Student: The target is dihydrofolate reductase from the bacterium Hahella, an enzyme that makes the reduced folate cells need to build DNA. The binder is a 77-residue minibinder. These are the two starting sequences.
Target: MEIVYYVAASLDGYIADPQGKVDWLASVADENEDYGYDTFYQGVDALVMGSKTYLKVLELGAWPYEGKPVWVFSRQEDLKLAPGVERCAGDPSTIVAHFRALDYKRVWLVGGGELLASFQEEDLVDEYIISYVPVLLGRGIPLFPPVDACARLDFQLAETFSSGLVQMRYKRLCD
Starting binder: SVLKEVRKLLQRIAAFIVFAMEYGVDDEAQIAFLKKQLKRIEKLEEKAKKEGSEKALEMLKELKERVEKFIKELENN

A model of the two together, with the target as the first chain:
């Protein structure tokens, strides 16, 4: 069972410029190219996200993840849940054990950043799929916040696209 | 199919809105993105009518109303 993080970044490792603008993503926008998103999405068994992320998605009205189980980290026991959504709480390791018991093979860790950090602190992110856009931002919101421990990764695949985007896949090194 | 296109559009808008919340995207940039999505929604509404997809039309109606609401909230603040 694998927890997968899937994100785009500038070549110099930022996910947004310092002003929060994302205009730099326009250089790789193409109506006919989804950079493997559909295949990725069809291949995940469930999504896990934080409560702030969940509530923001819920504001769309039409639920974007119909047909896939979604798990929301929240301490609010009375959180309103869309159909197919489950609430969870406690340590990330507890929910990962539960996902294994449910026989999930791949779970997409959607975000936000606080949930990502809590999974990383317990060494629970198994795969990183990072799409590098051919832009240098120079500064901004970092792709990975600083952590006190280094983690070693095992290279899986690099795929290039005509737009200049390079998608890299790394797995956590299993000892 | 038009339903697959609608689901992809919905997921794209969801990803942007979550990203904008997480990283504080400028209000005018958000409005510009959302207005572009309204044009895509309108094109998909025409396609959904031609294909007779009631589910796609229902999803697009809800999405359009919510996107318009987001734009109004950003313009008022």
């Amino acid at each position: 069972m694998e927890i997968v993080y899937y994100v785009a970044a500038s070549l110099d490792g930022y996910i947004a410029d310092p002003q929060g603008k994302v205009d730099w993503l326009a250089s790789v926008a193409d109506e006919n190219e989804d950079y493997g998103y559909d295949t990725f999405y069809q291949g995940v068994d469930a999504l896990v996200m934080g409560s702030k992320t969940y509530l923001k998605v819920l504001e769309l009205g039409a639920w974007p993840y119909e047909g896939k189980p979604v798990w929301v980290f929240s301490r609010q026991e009375d959180l309103k849940l869309a159909p197919g959504v489950e609430r969870c709480a406690g340590d990330p390791s507890t929910i990962v054990a539960h996902f294994r018991a449910l026989d999930y093979k791949r779970v997409w860790l959607v975000g936000g950043g606080e949930l990502l950090a809590s999974f990383q602190e317990e060494d629970l992110v198994d795969e990183y799929i990072i799409s590098y856009v051919p832009v240098l931002l120079g500064r901004g919101i970092p792709l990975f916040p600083p952590v006190d421990a280094c983690a070693r990764l095992d290279f899986q695949l690099a795929e290039t696209f005509s737009s200049g985007l390079v998608q890299m896949r790394y797995k956590r090194l299993c000892d | 199919s038009v339903l697959k296109e609608v689901r992809k559009l919905l997921q794209r808008i969801a990803a942007f809105i979550v990203f904008a919340m997480e990283y504080g995207v400028d209000d005018e940039a958000q409005i510009a993105f959302l207005k572009k999505q309204l044009k895509r929604i309108e094109k998909l509404e025409e396609k959904a009518k031609k294909e007779g997809s009631e589910k796609a039309l229902e999803m697009l109606k809800e999405l359009k109303e919510r996107v318009e609401k987001f734009i109004k909230e950003l313009e008022n603040n």
What does the site look like?

Tutor: It mixes greasy and charged patches. Target Leu60, Ala62 and Pro64 form a nonpolar strip, with Tyr37, Tyr41 and Tyr65 close by. Charge comes from Asp38, Glu66, Lys52 and Lys56, and a loop around Ile15, Gly20 and Val22 adds another surface. The binder's first helix makes most of the contacts, and its third helix adds a few near Glu59 and Leu60. Every structure and every binding effect we discuss is computed; none has been measured in a lab.

Student: Start with Q11R + A15M, both on the first helix. How does that variant do?

Tutor: Predicted binding is stronger, so both mutations carry forward. Binder Gln11 hydrogen-bonds to target Tyr37 and to the backbone of Pro64. Arg11 gives those up for a salt bridge with Asp38, while still packing against Tyr37, Tyr41, Pro64 and Tyr65. Ala15 has no steady contact, whereas Met15 packs on Tyr6 and Tyr37. The added charge pairing and the larger nonpolar side chain probably both suit the site, but the pair can't tell us how much each contributes.

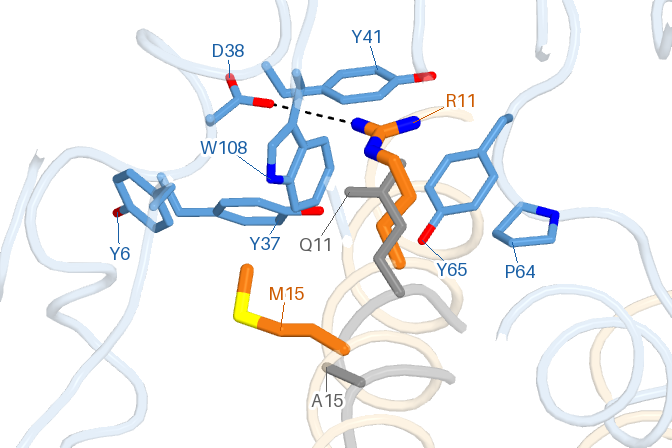
Close-up of Q11R + A15M, with the old side chains in gray, the new ones in orange and target Tyr6, Tyr37, Asp38, Tyr41, Pro64, Tyr65 and Trp108 in blue. Dashes in these pictures mark polar contacts in a single prediction; a bond that most other predictions lack is treated as absent in the text.

Student: With that as the parent, what about K55R, on the third helix?

Tutor: The calculation sees essentially no difference, and the parent stays as it is. Binder Lys55 makes only a fleeting contact with target Glu66, and Arg55 makes no steady one. Both side chains are positively charged, so the swap changes little in kind, and there was little contact to lose.

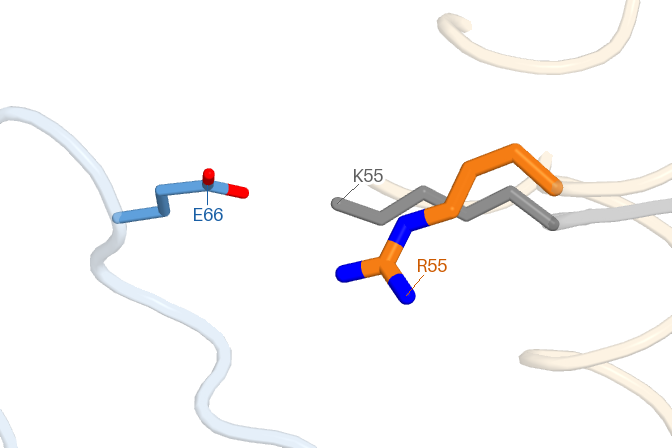
Close-up of K55R, with target Glu66 drawn.

Student: Next is R7F, near the start of the first helix.

Tutor: Predicted affinity rises by a large margin, and Phe7 joins the parent. Binder Arg7 forms a salt bridge with target Glu66. Phe7 loses it, but packs on Pro64 and against Glu66 itself. A likely reason is that a nonpolar ring suits the surface around Pro64 better than a charged side chain does. The model also gains a backbone-to-backbone hydrogen bond between binder Asp26 and target Gly20, well away from the mutation.

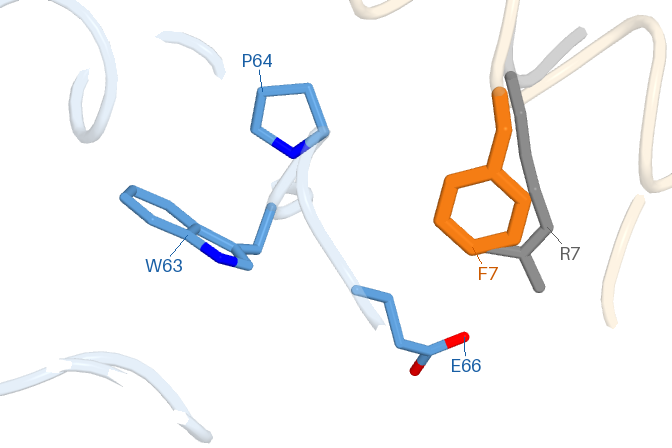
Close-up of R7F, with target Trp63, Pro64 and Glu66 drawn.

Student: Then I17A, further along the same helix?

Tutor: This variant falls far behind in the prediction, so Ile17 stays. In the parent, binder Ile17 packs on target Lys56 and Leu60. Ala17 still touches Lys56 but no longer reaches Leu60. The simplest inference is that alanine is too small to fill the space next to that leucine.

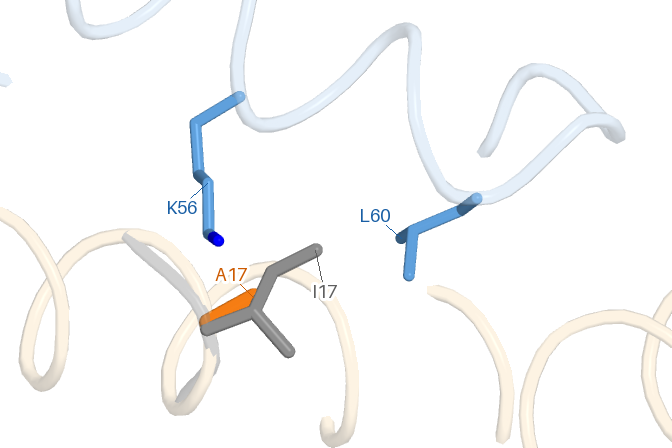
Close-up of I17A, with target Lys56 and Leu60 drawn.

Student: What does L10E do?

Tutor: It is much less likely to bind, by the model, and the parent keeps Leu10. That leucine packs on target Ala62 and Pro64. The variant has no reliably modelled position on the target, so its new contacts can't be read. Still, putting a negative charge where a nonpolar side chain sits against nonpolar neighbors is a plausible cause.

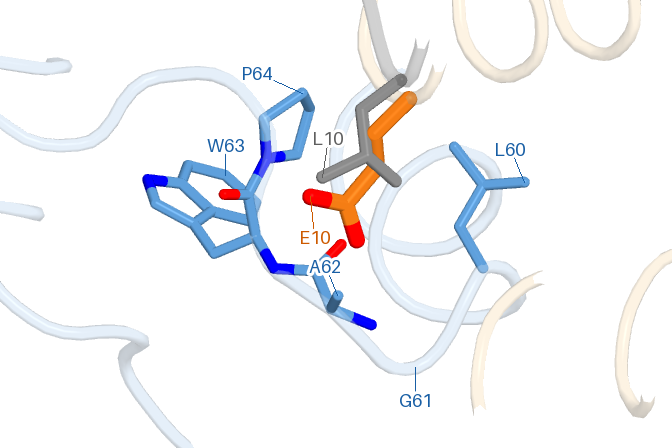
Close-up of L10E, with the variant laid onto the parent's pose and target Leu60, Gly61, Ala62, Trp63 and Pro64 drawn.

Student: And F19M, which swaps one nonpolar side chain for another?

Tutor: Predicted binding is weaker, though not drastically, and Phe19 is kept. Binder Phe19 only grazes target Ile15 and Val22, while Met19 packs on Leu25 instead. Elsewhere, binder Ile13 loses its contact with Leu60, and Val18 loses Lys56. Those losses may matter more than the exchange at position 19 itself, but the contacts don't settle it.

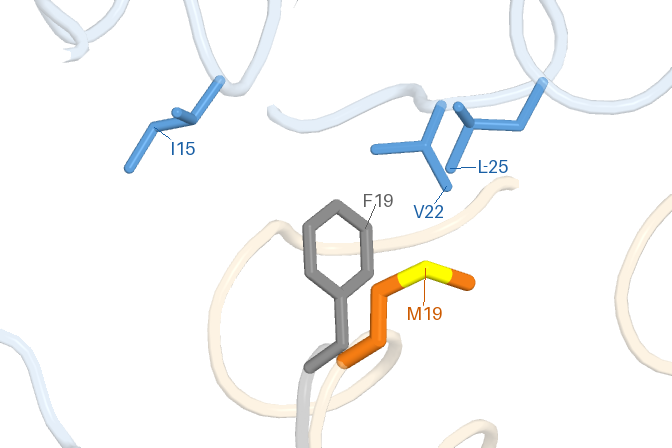
Close-up of F19M, with target Ile15, Val22 and Leu25 drawn.

Student: How about M15H + Y23L?

Tutor: The calculation strongly disfavors the pair, and neither mutation is adopted. In the parent, binder Met15 packs on target Tyr37, while Tyr23 packs on Ile15, Ala16 and Ile141. The model can't place this variant dependably, so what replaces those contacts is unknown. Histidine is more polar than methionine, and leucine lacks tyrosine's ring; either change could hurt, and this variant doesn't separate them.

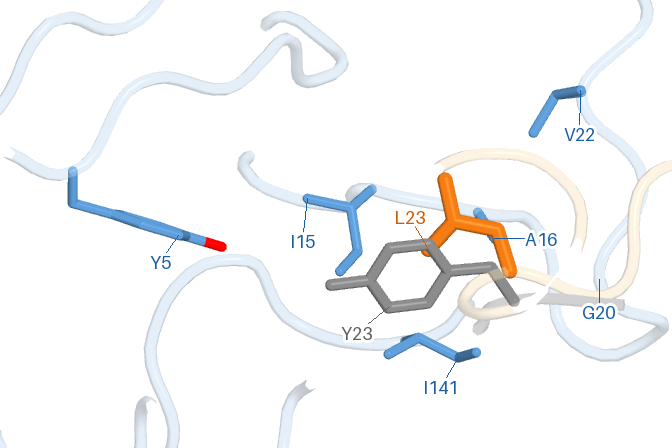
Close-up of Y23L, with target Tyr5, Ile15, Ala16, Gly20, Val22 and Ile141 drawn.

Student: R11K + Y23I keeps the positive charge at position 11. Does it hold up?

Tutor: No, predicted affinity falls sharply, and the parent is unchanged. Binder Arg11 packs on target Tyr37, Tyr41, Pro64 and Tyr65 and pairs with Asp38; Tyr23 sits against Ile15, Ala16 and Ile141. Neither new side chain has a trustworthy position. Isoleucine, like leucine before it, has no aromatic ring, but the lysine changes at the same time, so the blame can't be assigned.

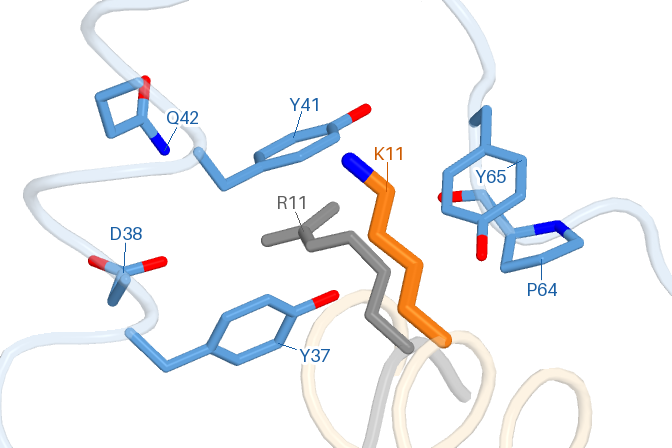
Close-up of R11K, with the variant laid onto the parent's pose and target Tyr37, Asp38, Tyr41, Gln42, Pro64 and Tyr65 drawn.

Student: Now R11T + L63T, with the second mutation on the third helix.

Tutor: It comes out far behind the parent, which keeps both of its residues. Arg11 has the broad set of contacts just described, while binder Leu63 only brushes target Leu60. Threonine is short and uncharged, so at position 11 it can't form the salt bridge with Asp38. That may be the larger loss, but the variant's placement is too uncertain to check, and the two mutations were never tried apart.

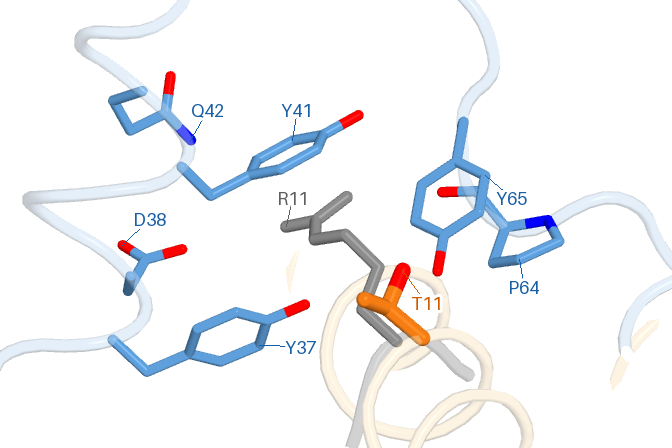
Close-up of R11T, with the variant laid onto the parent's pose and target Tyr37, Asp38, Tyr41, Gln42, Pro64 and Tyr65 drawn.

Student: D26L is in the loop after the first helix. What happens there?

Tutor: Predicted binding is far weaker, so Asp26 stays. Its backbone hydrogen-bonds to the backbone of target Gly20, and with Leu26 that bond is gone. The neighborhood shifts too: binder Asp27 now packs on Lys21 and Ala29 on Asp23, while Val18 loses Lys56, Met21 loses Lys52 and Val25 loses Val22. Leucine seems to disturb how this loop meets the target, although the contacts don't show why.

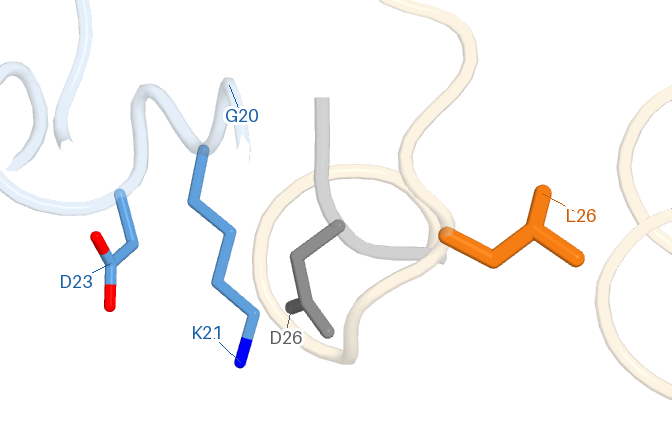
Close-up of D26L, with target Gly20, Lys21 and Asp23 drawn.

Student: And E22L, near the end of the first helix?

Tutor: By the model, this variant is far less likely to bind, and Glu22 is retained. The glutamate's side chain hydrogen-bonds to the backbone of target Gly113 and packs on Gly112. Leucine can't make a hydrogen bond with its side chain, which probably explains much of the drop, though the variant's own pose is too uncertain to confirm it.

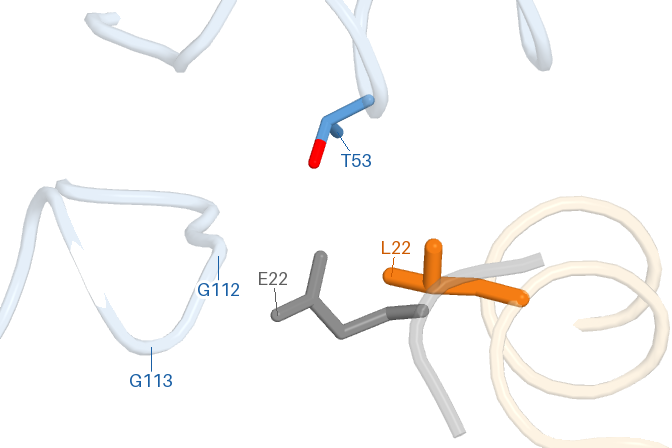
Close-up of E22L, with target Thr53, Gly112 and Gly113 drawn.

Student: R11W + F19L brings a large aromatic side chain to position 11. Does that help?

Tutor: The prediction puts it well behind, and the parent stands. Tryptophan could in principle stack on the target's tyrosines, but it has no charge to offer Asp38. Phe19, which lightly touches target Ile15 and Val22, also loses its ring here. No dependable pose exists for the variant, so the two effects remain tangled.

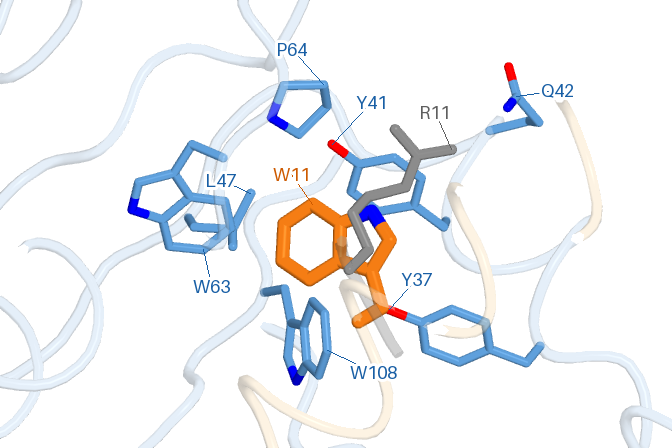
Close-up of R11W, with target Tyr37, Tyr41, Gln42, Leu47, Trp63, Pro64 and Trp108 drawn.

Student: What about F19H + M21V?

Tutor: Predicted affinity drops steeply, and both parent residues remain. Binder Met21 packs on target Lys52 and Lys56, and valine is shorter, so it may reach them less well. Histidine at 19 is more polar than phenylalanine. Either could contribute, but the model gives no firm position for the new side chains.

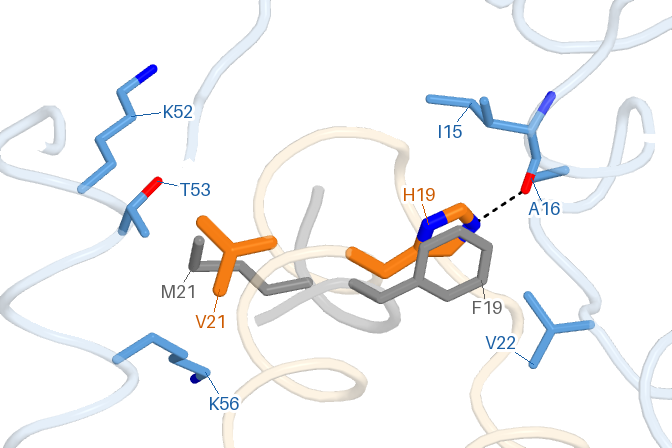
Close-up of F19H + M21V, with target Ile15, Ala16, Val22, Lys52, Thr53 and Lys56 drawn.

Student: R11K + A14S returns to lysine at 11, with a different partner.

Tutor: Again the calculation disfavors it heavily, so nothing is carried forward. Binder Ala14 lies lightly against target Val57, Leu60, Pro64 and Tyr65, a largely nonpolar setting where serine's hydroxyl may be unwelcome. Lysine has now failed in two pairs, which is suggestive, but it has never been tested alone. The uncertain pose offers no further help.

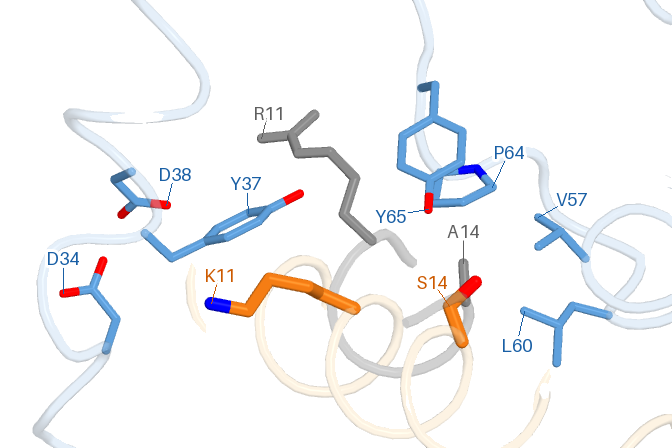
Close-up of R11K + A14S, with target Asp34, Tyr37, Asp38, Val57, Leu60, Pro64 and Tyr65 drawn.

Student: R11M changes position 11 by itself. What does it show?

Tutor: Predicted binding is much weaker, and this time one mutation accounts for it. Methionine is long and flexible, but it is uncharged and can't form the salt bridge Arg11 makes with target Asp38. That loss is the likeliest reason, even though the variant's contacts can't be read with confidence. The parent keeps Arg11.

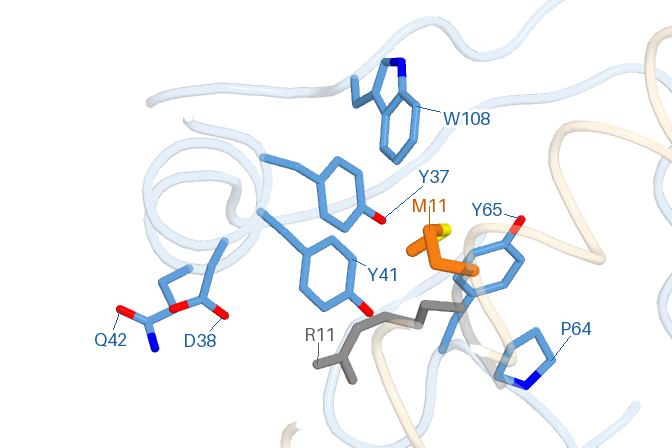
Close-up of R11M, with target Tyr37, Asp38, Tyr41, Gln42, Pro64, Tyr65 and Trp108 drawn.

Student: And V18I, a small change on the first helix?

Tutor: This one is favored by the calculation, a plain gain over the parent, and Ile18 is adopted. Binder Val18 packs on target Thr53 and Lys56; Ile18 keeps Thr53 and packs on Val57 in place of Lys56. The slightly larger nonpolar side chain probably gains from meeting a nonpolar neighbor.

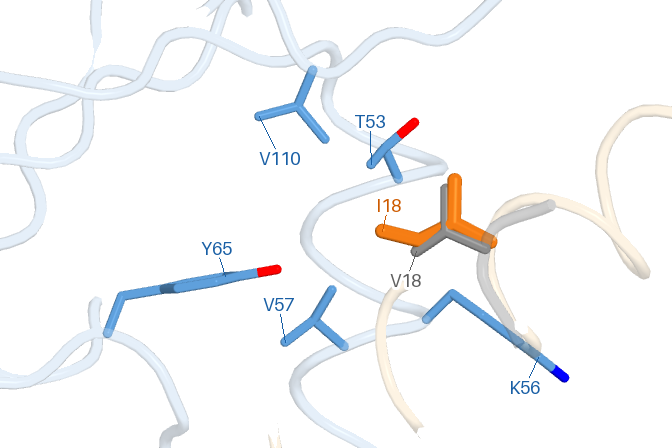
Close-up of V18I, with target Thr53, Lys56, Val57, Tyr65 and Val110 drawn.

Student: So which design is the overall best?

Tutor: The one carrying R7F, Q11R, A15M and V18I together. Its predicted binding is far stronger than the starting design's, and its modelled interface is confident.
Final binder: SVLKEVFKLLRRIAMFIIFAMEYGVDDEAQIAFLKKQLKRIEKLEEKAKKEGSEKALEMLKELKERVEKFIKELENN

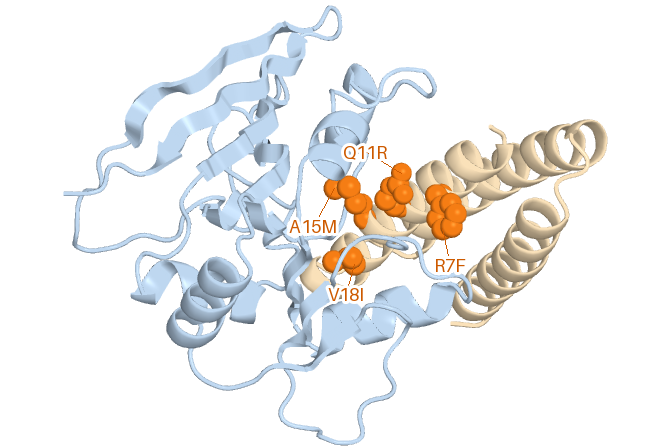
The whole final complex, with the target in pale blue, the binder in pale orange and the side chains that differ from the start as orange spheres.

Student: What does this target want from a binder, then?

Tutor: The predictions favor a first helix that is nonpolar along one stretch and charged at a few chosen points. Against target Leu60, Ala62 and Pro64, they favor Leu10, Ile17 and Phe7: a glutamate at 10 or a trimmed side chain at 17 costs a great deal, and at 7 an aromatic ring beats a charged arginine. Position 18 wants a nonpolar side chain, with isoleucine ahead of valine beside Thr53 and Val57.

Position 11 favors arginine, which pairs with Asp38 while packing on the tyrosines and Pro64. Methionine alone fails there; lysine, threonine and tryptophan fail only in company, so their individual costs are unknown. Met15 arrived alongside Arg11, so its own share is unproven too.

At the other end of the helix, Glu22 should keep a side chain that can hydrogen-bond to the backbone of Gly113, and Asp26 should not become leucine. Phe19 is better than methionine, while the case for keeping Tyr23 and Met21 rests on paired mutations alone. Position 55 looks tolerant, at least of a lysine-to-arginine swap.

What to avoid, then, is negative charge against the nonpolar strip, lost bulk beside Leu60, and greasy replacements where the binder makes a polar contact that matters. Arg7 adds a caution: a salt bridge is not always worth keeping, since the model prefers packing there.